# Variants of an antibody Fv against a bacterial esterase

Target, a bacterial esterase: MAGQRKEAPVNDDPIKREPQDQPEFALHIGARLVSATPERVEFEMPVTRALANRNGVLHGGAIMGLADNAGGTGTFLNLPEGKTTTTLESKTNFLRPIRLGDVARAVSLPLHIGRTTQIWQTTITRGDGKAAAIVTQTQMVIDWKD

Starting Fv, numbered sequentially along each chain: VH: QVQLQESGPGLVKPSETLSLTCTVSGFPLSKMEVHWVRQAPGKGLEWLGVIKRGSFQLYNTPFTSRLTISVDTSKNQFSLKLSSVTAADTAVYYCARFDFDKGVHWGQGTLVTVSS VL: EIVLTQSPDFQSVTPKEKVTITCRASQSVDDELHWYQQKPDQSPKLLIKHASELASGIPSRFSGSGSGTDFTLTINSLEAEDAATYYCQQTKRQPLTFGQGTKLEIK

Structure prediction before any mutation:
Amino acid sequence: MAGQRKEAPVNDDPIKREPQDQPEFALHIGARLVSATPERVEFEMPVTRALANRNGVLHGGAIMGLADNAGGTGTFLNLPEGKTTTTLESKTNFLRPIRLGDVARAVSLPLHIGRTTQIWQTTITRGDGKAAAIVTQTQMVIDWKD
Amino acid sequence: QVQLQESGPGLVKPSETLSLTCTVSGFPLSKMEVHWVRQAPGKGLEWLGVIKRGSFQLYNTPFTSRLTISVDTSKNQFSLKLSSVTAADTAVYYCARFDFDKGVHWGQGTLVTVSS
Amino acid sequence: EIVLTQSPDFQSVTPKEKVTITCRASQSVDDELHWYQQKPDQSPKLLIKHASELASGIPSRFSGSGSGTDFTLTINSLEAEDAATYYCQQTKRQPLTFGQGTKLEIK
């Protein structure tokens, strides 16, 4: 028997969250939150000169940083109280270039949400909708300690 | 001993804003998530939303346009505001902590009646 | 949203008998299913956490079992003080949801 999620009237909540919940690194690279729910996180990031290599192509490290932020946000939304997270593993398959002046779009979806681990997959697309990267990351769920 | 105590007016007029506070003792608010749950008279429990650390809020879908949950760490308080209330919003409102490792805590609840 | 359906809605029971209450989830919640007892004019009280773990201070006549979608709360040798409404709660996915409740009365 398959459990069916009830269809919500609106896919994206009206956003009442403040962007300030994002890490300073995400703000520094210009990653902007589009929407976030426990089941789906979306960011976009304009490809600026600072993020591009000599050939006018978005740096692979920036792609990885964008994806890490999107998957990390999804993980945070699914953390039990008193827990935090750290990235155990992240793997990126680079598929296509994204050019300077375009907008990179990250959509992160959960593959596994457990009490001790979570796995998120982020697809990075170009302005034309074609996939530029696929990232899978494993997040450890650990006790929050000062 | 973590303790949560709801407070606010018991009566709110239709179309106005319901405002509640949840005062916390015995735990640092910076490490705490607070959930809000309500129960209409004679009915079951309905989850309204949560404020997670870092002031990140998640709201149950029917309430996303009317509900605001916030925290004031200087006063050790969480707050709930529900706008444009109707008789359907009459309920006992609880604040709660759902830490199943360290302990689940509920406030005593506060009845809010929406009536002209 | 994960819907929790409890059965029965209501049960009148004789003291010292065994009572079984079920909770069915519309999709898997693994072991993130918890049971509460609520008496009139009181806050809910945690009985069972993570499907089968007895909460602190709860009498051993209460037990829980199940995983995935099908869960059971059992009260062995019912006592008069157990007259209450019982709720299951899932914390696997937000929004958090509760079952509709099972009211238990003593004959």
């Amino acid at each position: 028997m398959a459990g069916q999620r009830k269809e919500a009237p609106v896919n994206d909540d009206p956003i009442k969250r403040e962007p300030q919940d994002q890490p300073e690194f995400a703000l520094h690279i210009g990653a902007r939150l589009v929407s976030a729910t426990p089941e789906r996180v979306e960011f976009e990031m304009p490809v600026t000169r600072a993020l591009a290599n000599r050939n006018g192509v978005l740096h692979g490290g920036a792609i990885m940083g964008l994806a890490d932020n999107a998957g990390g946000t999804g993980t945070f939304l699914n953390l039990p109280e008193g827990k935090t997270t750290t990235t155990l593993e992240s793997k990126t398959n680079f598929l296509r270039p994204i050019r300077l002046g375009d907008v990179a779009r990250a959509v992160s979806l959960p593959l596994h949400i457990g009490r001790t681990t979570q796995i998120w997959q982020t697809t990075i697309t170009r302005g034309d909708g074609k996939a530029a990267a696929i990232v899978t990351q494993t997040q450890m769920v650990i006790d929050w300690k000062d | 001993q973590v303790q949560l105590q709801e407070s606010g007016p018991g009566l709110v007029k239709p179309s106005e804003t319901l405002s509640l506070t949840c005062t916390v003792s015995g735990f640092p608010l910076s490490k705490m998530e607070v959930h809000w749950v309500r129960q209409a008279p004679g009915k079951g429990l309905e989850w309204l939303g949560v404020i997670k650390r870092g002031s990140f809020q998640l709201y149950n879908t029917p309430f996303t346009s009317r509900l605001t949950i916030s925290v004031d760490t200087s006063k050790n308080q969480f707050s709930l505001k529900l706008s444009s209330v109707t008789a359907a919003d009459t309920a006992v409102y609880y604040c709660a902590r759902f830490d199943f490792d360290k302990g689940v805590h509920w406030g005593q609840g506060t009845l809010v009646t929406v009536s002209s | 949203e994960i819907v929790l359906t409890q059965s029965p809605d209501f049960q009148s029971v004789t003291p010292k008998e065994k009572v079984t209450i079920t909770c069915r989830a519309s999709q898997s919640v693994d072991d993130e299913l918890h049971w509460y007892q609520q008496k009139p004019d009181q806050s809910p009280k945690l009985l069972i956490k993570h499907a089968s773990e007895l909460a602190s201070g709860i009498p051993s006549r209460f037990s829980g079992s199940g995983s995935g979608t099908d869960f059971t709360l059992t009260i062995n040798s019912l006592e008069a003080e157990d007259a209450a409404t019982y709720y299951c709660q899932q914390t696997k996915r937000q929004p958090l949801t509760f079952g509709q409740g099972t009211k238990l009365e003593i004959k």

Every structure and binding outcome here was computed, not measured.

## 1. Heavy K31R, light R93E

The heavy K31R, light R93E variant was predicted to bind more weakly than its parent, the starting design. It had no reliable pose. Heavy K31 had rested against target W144 and formed a salt bridge with target D146, while light R93 only grazed target E39. A bulkier cation may have fitted poorly, or the new glutamate may have repelled E39.

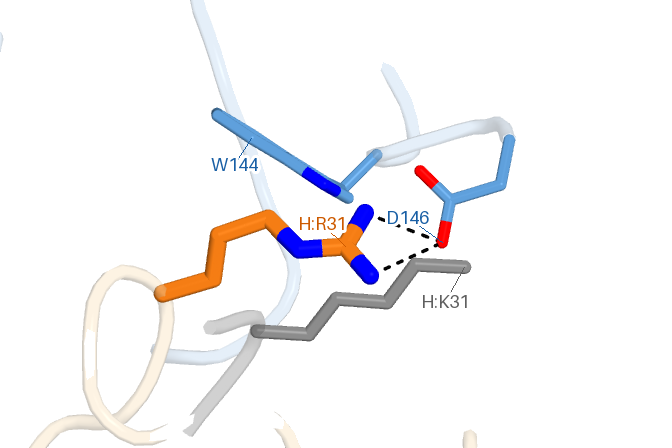
Heavy K31R near target W144 and D146, with the old side chain gray, the new one orange and target residues blue. Each close-up shows one of several predicted models, with close polar atoms joined by dashes; some don't hold up in repeat predictions, and the text doesn't count them.

## 2. Heavy D99N

Applied to the parent, heavy D99N was predicted to favor binding. The aspartate had held its negative charge close to target E81. Asparagine, similar in size but neutral and able to donate hydrogen bonds, kept the packing and bonded to both the side chain and backbone of E81. The pose shifted, also relieving the close approach of like charges between heavy E33 and target E81. Trading repulsion for hydrogen bonds probably explained the gain, and this variant became the parent.

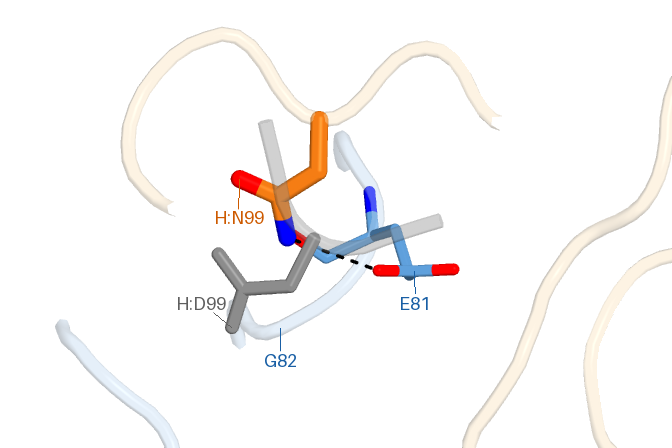
Heavy D99N beside target E81 and G82.

## 3. Heavy K52R

The heavy K52R variant was dropped, with far worse predicted binding. The lysine had lain against target L77 and hydrogen-bonded to the backbone of target L79. With arginine, the complex could not be modelled reliably. Since the charge was unchanged, the broader guanidinium group may simply not have fitted.

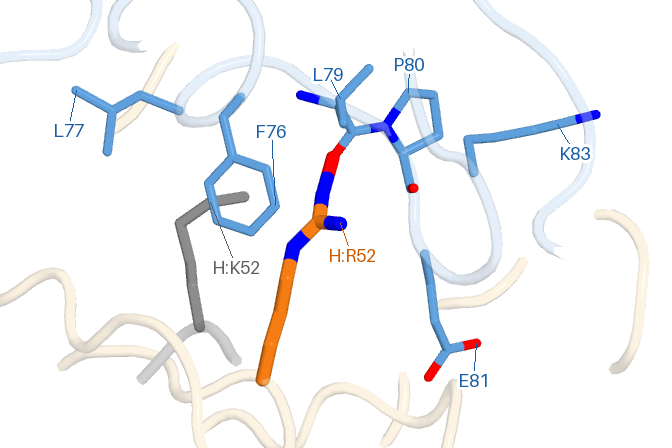
Heavy K52R among target F76, L77, L79 and E81.

## 4. Heavy M32R and N99Y, light R93K

Heavy M32R and N99Y with light R93K: essentially no change from the parent in predicted binding. Heavy M32 had only brushed target E81, whereas arginine formed a salt bridge with it. Heavy Y99 packed against target E81 and G82 but lacked the asparagine's hydrogen bonds, and light 93 stayed at the fringe of target E39.

In the shifted pose, the charge of heavy E33 again approached target E81, and heavy R53 came away from target W144. Gains and losses seemed to cancel, and the parent was retained.

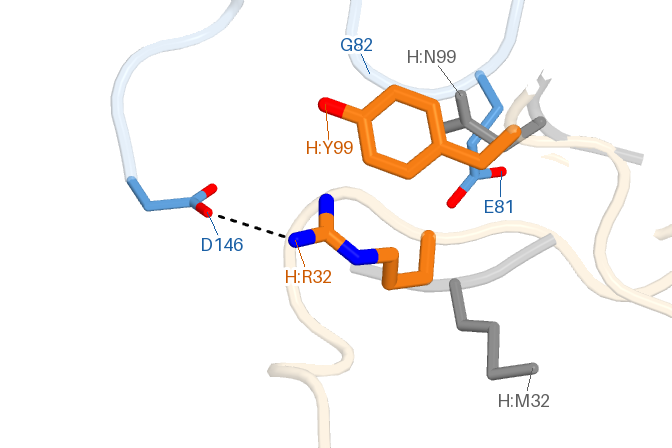
Heavy N99Y and M32R with target E81, G82 and D146.

## 5. Heavy R53D, light E53N

The heavy R53D, light E53N variant was a weaker predicted binder than the parent. Heavy R53 had packed against target F76 and W144 and hydrogen-bonded to the backbone of target K83, but the short aspartate scarcely reached F76. Light 53 lost a marginal contact with target R115.

As the pose moved, heavy N99 stopped packing against target E81, and heavy D101 lost its salt bridge to target K83. Removing the arginine looked the likelier cause, though it was not tested alone.

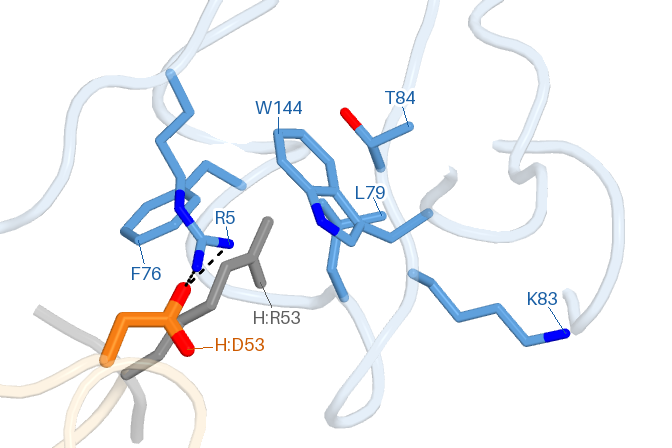
Heavy R53D near target F76, K83 and W144.

## 6. Heavy E33G, R53F and D101I

Applied together, heavy E33G, R53F and D101I strongly disfavored modelled binding and left no dependable pose. In the parent, heavy E33 packed against target E81 and bonded to it through its own backbone, heavy R53 bonded to the backbone of target K83, and heavy D101 paired with the K83 charge.

Glycine offered no side chain for packing, and the two hydrophobic replacements could not supply those polar contacts. Any relief from removing heavy D101's charge near target D143 was evidently not enough.

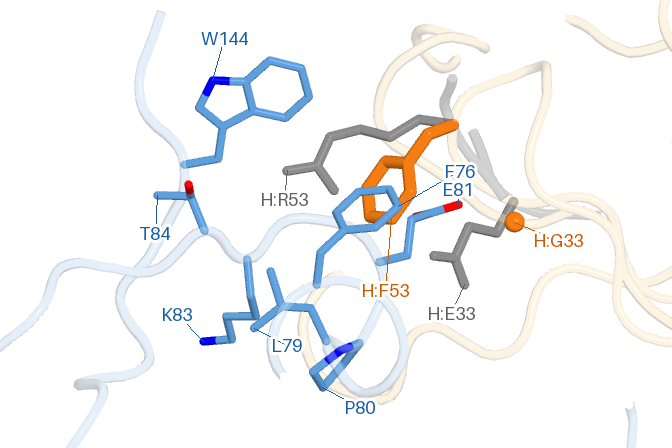
Heavy R53F and E33G laid onto the parent's pose, with target F76, E81, K83 and W144.

## 7. Heavy F56W and L58I

The heavy F56W, L58I variant was a keeper, predicted to bind better. Tryptophan preserved the phenylalanine's contacts with target Q20, F76 and L77 and also reached target M1 and L33. Isoleucine kept the contact with target P38 and added L77. The pose shifted, bringing heavy G54 into a backbone-to-backbone hydrogen bond with target D21.

Fuller coverage of this largely hydrophobic patch was a plausible reason, although neither change could be credited alone. Both entered the parent.

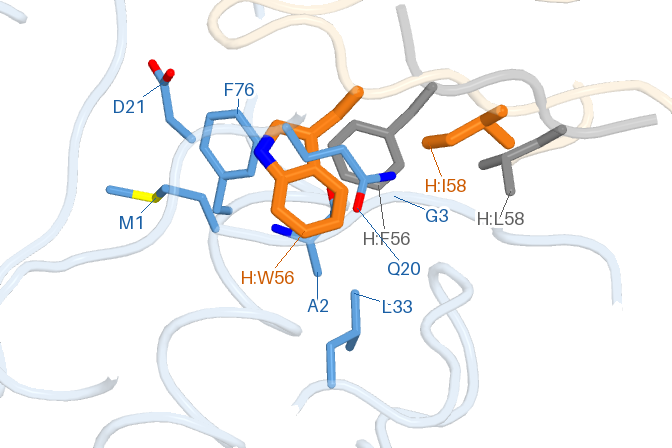
Heavy F56W and L58I with target M1, Q20, D21, L33 and F76.

## 8. Light K92H and Q94S

Light K92H with Q94S: a predicted improvement on the parent. Histidine gave up the lysine's hydrogen bond to the backbone of target I113, but neighboring light R93 now packed against that residue. Light Q94 had skimmed target P38, E39 and L77, whereas the smaller serine settled against P38. Closer packing of the loop may have outweighed the lost bond. Both changes were carried forward.

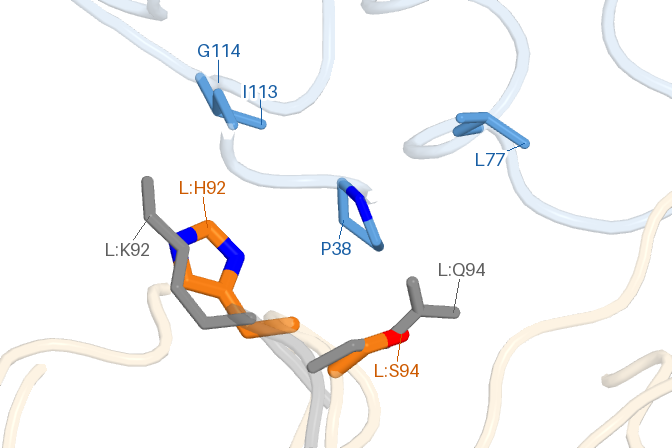
Light Q94S and K92H near target P38, L77 and I113.

## 9. Heavy R53L, S55T and R97K

The heavy R53L, S55T, R97K variant was computed to be a far weaker binder than the parent, and its placement was uncertain. Leucine could not reproduce a side-chain hydrogen bond like that from heavy R53 to the backbone of target K83. Heavy S55 had lightly touched target E18, P19 and Q20, and heavy R97 had formed a salt bridge with target E81, which lysine could in principle keep. The loss of heavy R53 was again a suspect, but was not isolated.

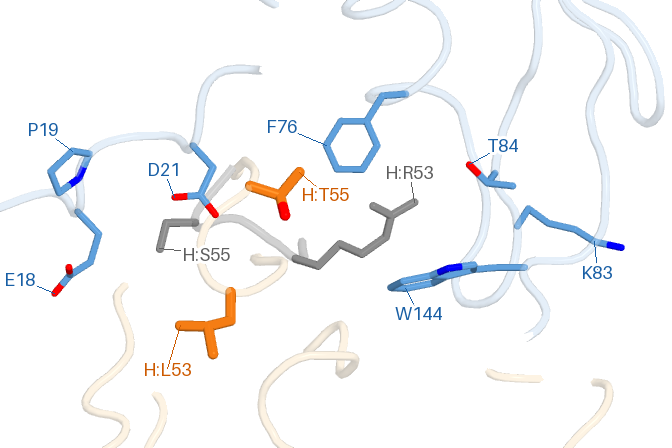
Heavy S55T and R53L laid onto the parent's pose, near target E18, P19, F76, K83 and W144.

## 10. Heavy K31N, light D31R

Introduced into the parent, heavy K31N and light D31R were predicted to disfavor binding severely. No trustworthy pose emerged. Both original residues had formed salt bridges, heavy K31 with target D146 and light D31 with target R115. The first change removed a complementary charge and the second reversed one, probably setting arginine against arginine.

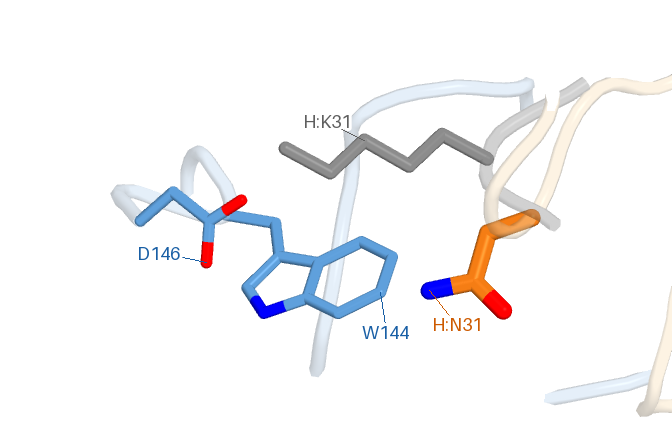
Heavy K31N laid onto the parent's pose beside target W144 and D146.

## 11. Heavy E33N and S55G

The heavy E33N, S55G variant was discarded, as its modelled binding was far worse. Heavy E33 had packed against target E81 and made a backbone hydrogen bond to it, while heavy S55 sat at the edge of target E18 to Q20. The shorter asparagine may have disturbed the fit at E81, or glycine may have loosened its own loop. There was no reliable pose to distinguish these possibilities.

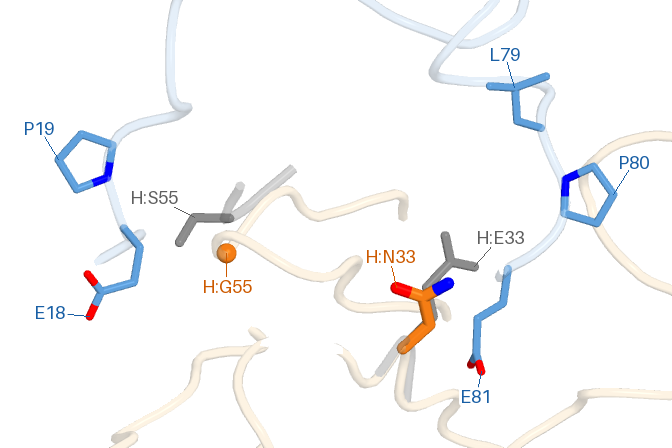
Heavy E33N and S55G laid onto the parent's pose, with target E18, P19 and E81.

## 12. Heavy R97N

Heavy R97N: no appreciable change in predicted binding. The arginine's packing and salt bridge with target E81 gave way to a hydrogen bond from asparagine. Heavy N99 also lost its bond to the E81 side chain, and heavy E33 brought its like charge close again. These contacts suggested a loss and did not readily explain the tie. The parent kept its arginine.

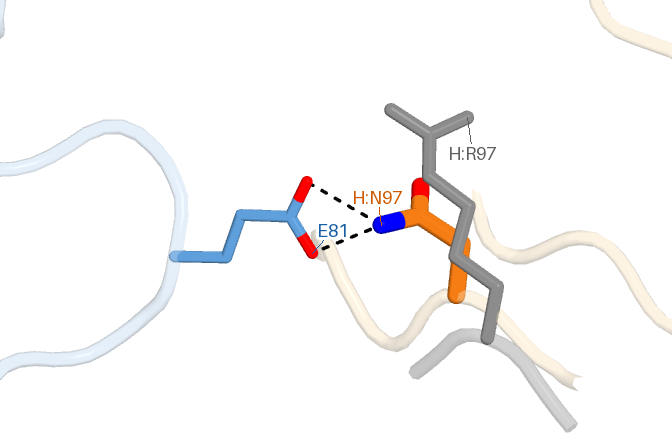
Heavy R97N beside target E81.

## 13. Heavy K52V, W56L and I58K

The heavy K52V, W56L, I58K variant was a much weaker predicted binder than the parent and could not be placed with confidence. All three original residues had packed against target L77, with heavy K52 and W56 also covering target F76. Valine lacked the amine for bonding to the backbone of target L79, leucine offered less surface than tryptophan, and lysine put a charge where isoleucine had met target P38. Any of these could have contributed.

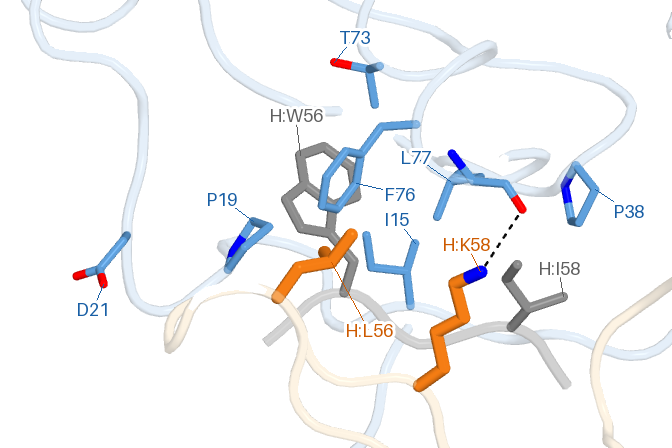
Heavy W56L and I58K with target D21, P38, T73, F76 and L77.

## 14. Heavy W56F and Q57T, light H92E

Applied to the parent, heavy W56F and Q57T with light H92E disfavored predicted binding. Phenylalanine still met target Q20, T73, F76 and L77, but lost the tryptophan's contact with target L33 and its hydrogen bond to the backbone of target D21. Heavy 57 and light 92 remained peripheral.

The shifted pose gained a salt bridge between light E32 and target R115, which did not make up the difference. The result was consistent with a preference for the larger indole ring and its NH donor.

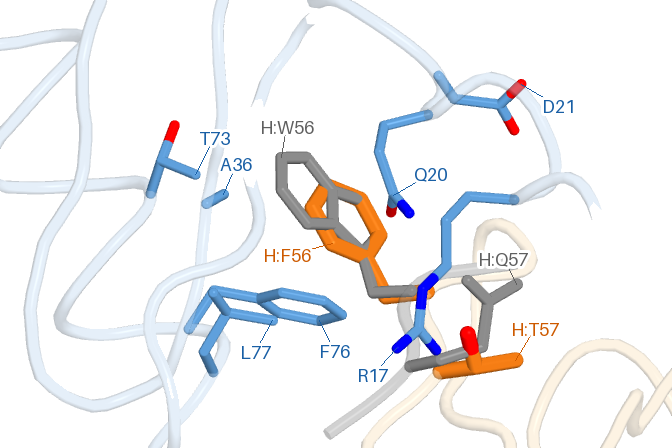
Heavy W56F and Q57T near target R17, Q20, D21, F76 and L77.

## 15. Heavy E33N and S55T

The heavy E33N, S55T variant was dropped, being expected to bind far worse. Its pose was unreliable, so the fate of heavy E33's contacts with target E81 could not be followed. Steps 11 and 15 shared heavy E33N while differing at heavy 55, where serine had made only faint contact. That pointed toward E33N, without clearing either replacement of the serine.

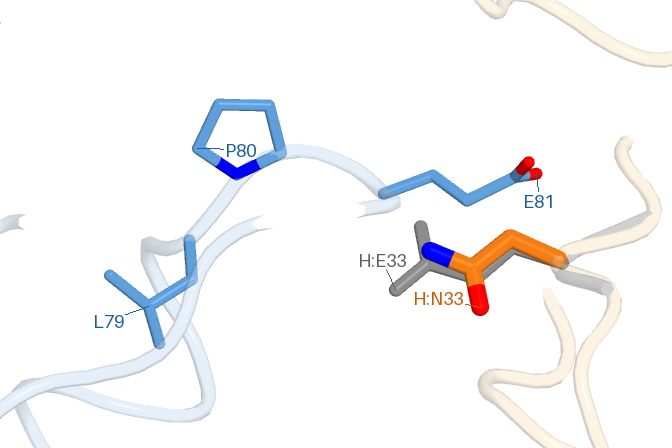
Heavy E33N laid onto the parent's pose beside target L79, P80 and E81.

## 16. Heavy S55N and Q57T, light H50D

Heavy S55N and Q57T with light H50D: an improvement in computed binding. Light H50 had hydrogen-bonded to target R115 in the starting design but had no consistent target contact in the parent. Aspartate formed a salt bridge with R115.

Heavy N55, like the serine, only grazed target E18 to Q20, and heavy T57 lost the glutamine's faint contacts. The new charge pair was the most visible explanation, though it was not tested separately. This variant became the parent.

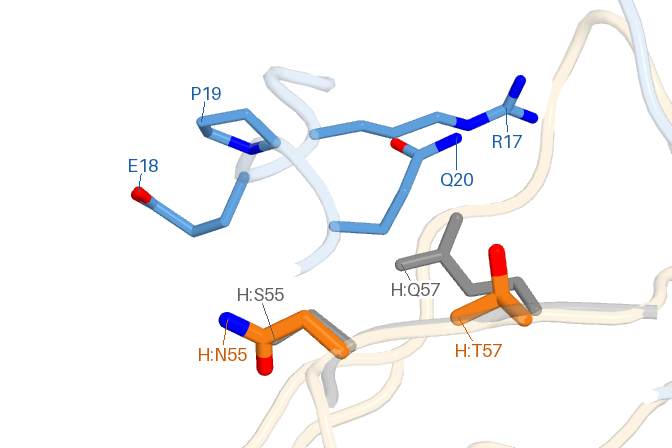
Heavy S55N and Q57T alongside target R17, E18, P19 and Q20.

## 17. Heavy R53Q, N55G and W56F

The heavy R53Q, N55G, W56F variant was predicted to bind far more weakly than the parent. Glutamine hardly reached target F76 and lost the arginine's contacts with target W144 and K83. Phenylalanine retained only target F76 and L77 from the tryptophan's broad footprint, and glycine merely brushed target D21.

The pose moved, breaking the bond from heavy G54 to target D21 and the contacts of heavy Y59 and T64 with target R17. Shrinking these CDR-H2 side chains together appeared to unseat their neighbors as well.

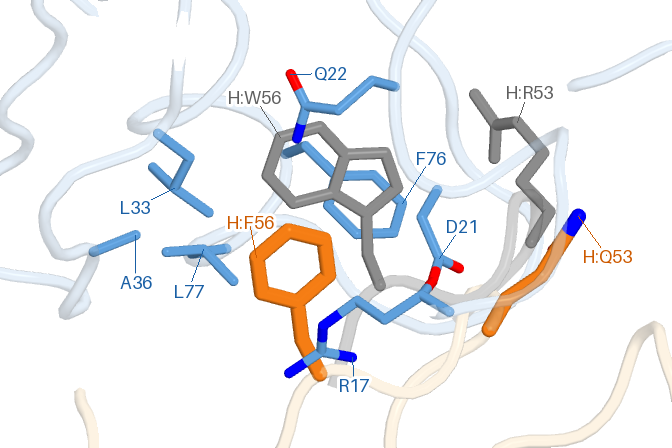
Heavy W56F and R53Q with target R17, D21, L33, F76 and L77.

## The best design and what the target favored

The highest-ranked design came from step 16: VH: QVQLQESGPGLVKPSETLSLTCTVSGFPLSKMEVHWVRQAPGKGLEWLGVIKRGNWTIYNTPFTSRLTISVDTSKNQFSLKLSSVTAADTAVYYCARFNFDKGVHWGQGTLVTVSS VL: EIVLTQSPDFQSVTPKEKVTITCRASQSVDDELHWYQQKPDQSPKLLIKDASELASGIPSRFSGSGSGTDFTLTINSLEAEDAATYYCQQTHRSPLTFGQGTKLEIK

It carried heavy S55N, F56W, Q57T, L58I and D99N, and light H50D, K92H and Q94S. Its predicted binding was far better than that of the start, and its interface was modelled with confidence.

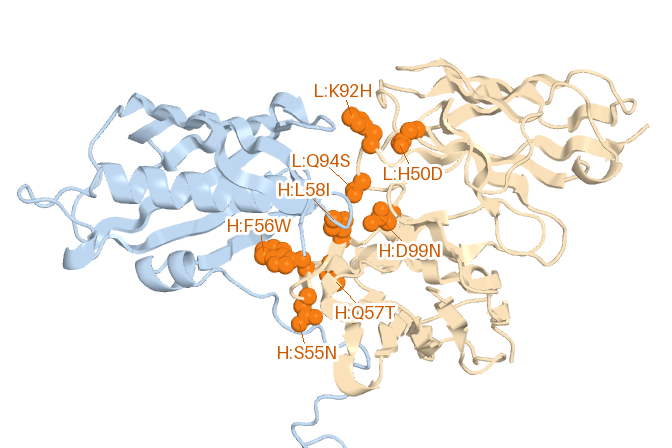
The whole final complex, with the target pale blue, the binder pale orange and side chains that differ from the start as orange spheres.

The predictions favored close coverage of target F76 and L77 by CDR-H2. Heavy K52, R53 and W56 each combined packing there with hydrogen bonding to the target's backbone, so long or large side chains bearing a donor suited this patch. Hydrophobic heavy I58 and small light S94 covered target P38, while light R93 lay against target I113. Heavy G54, Y59 and nearby framework residues extended the interface to target D21, R17 and I15.

Around target E81, the models preferred a neutral amide to an acid at heavy 99 and accepted either arginine or asparagine at heavy 97. Heavy E33 was best kept despite its charge, since every variant replacing it fared far worse, although always alongside other changes. Elsewhere the predictions favored complementary charges, with acids at light 31 and 50 facing target R115 and lysine at heavy 31 facing target D146.

The clearest single change to avoid was arginine at heavy 52. With less certainty, because the changes came in groups, the predictions also argued against replacing heavy R53, shrinking heavy W56, putting a charge at heavy 58, or facing target R115 with another positive side chain.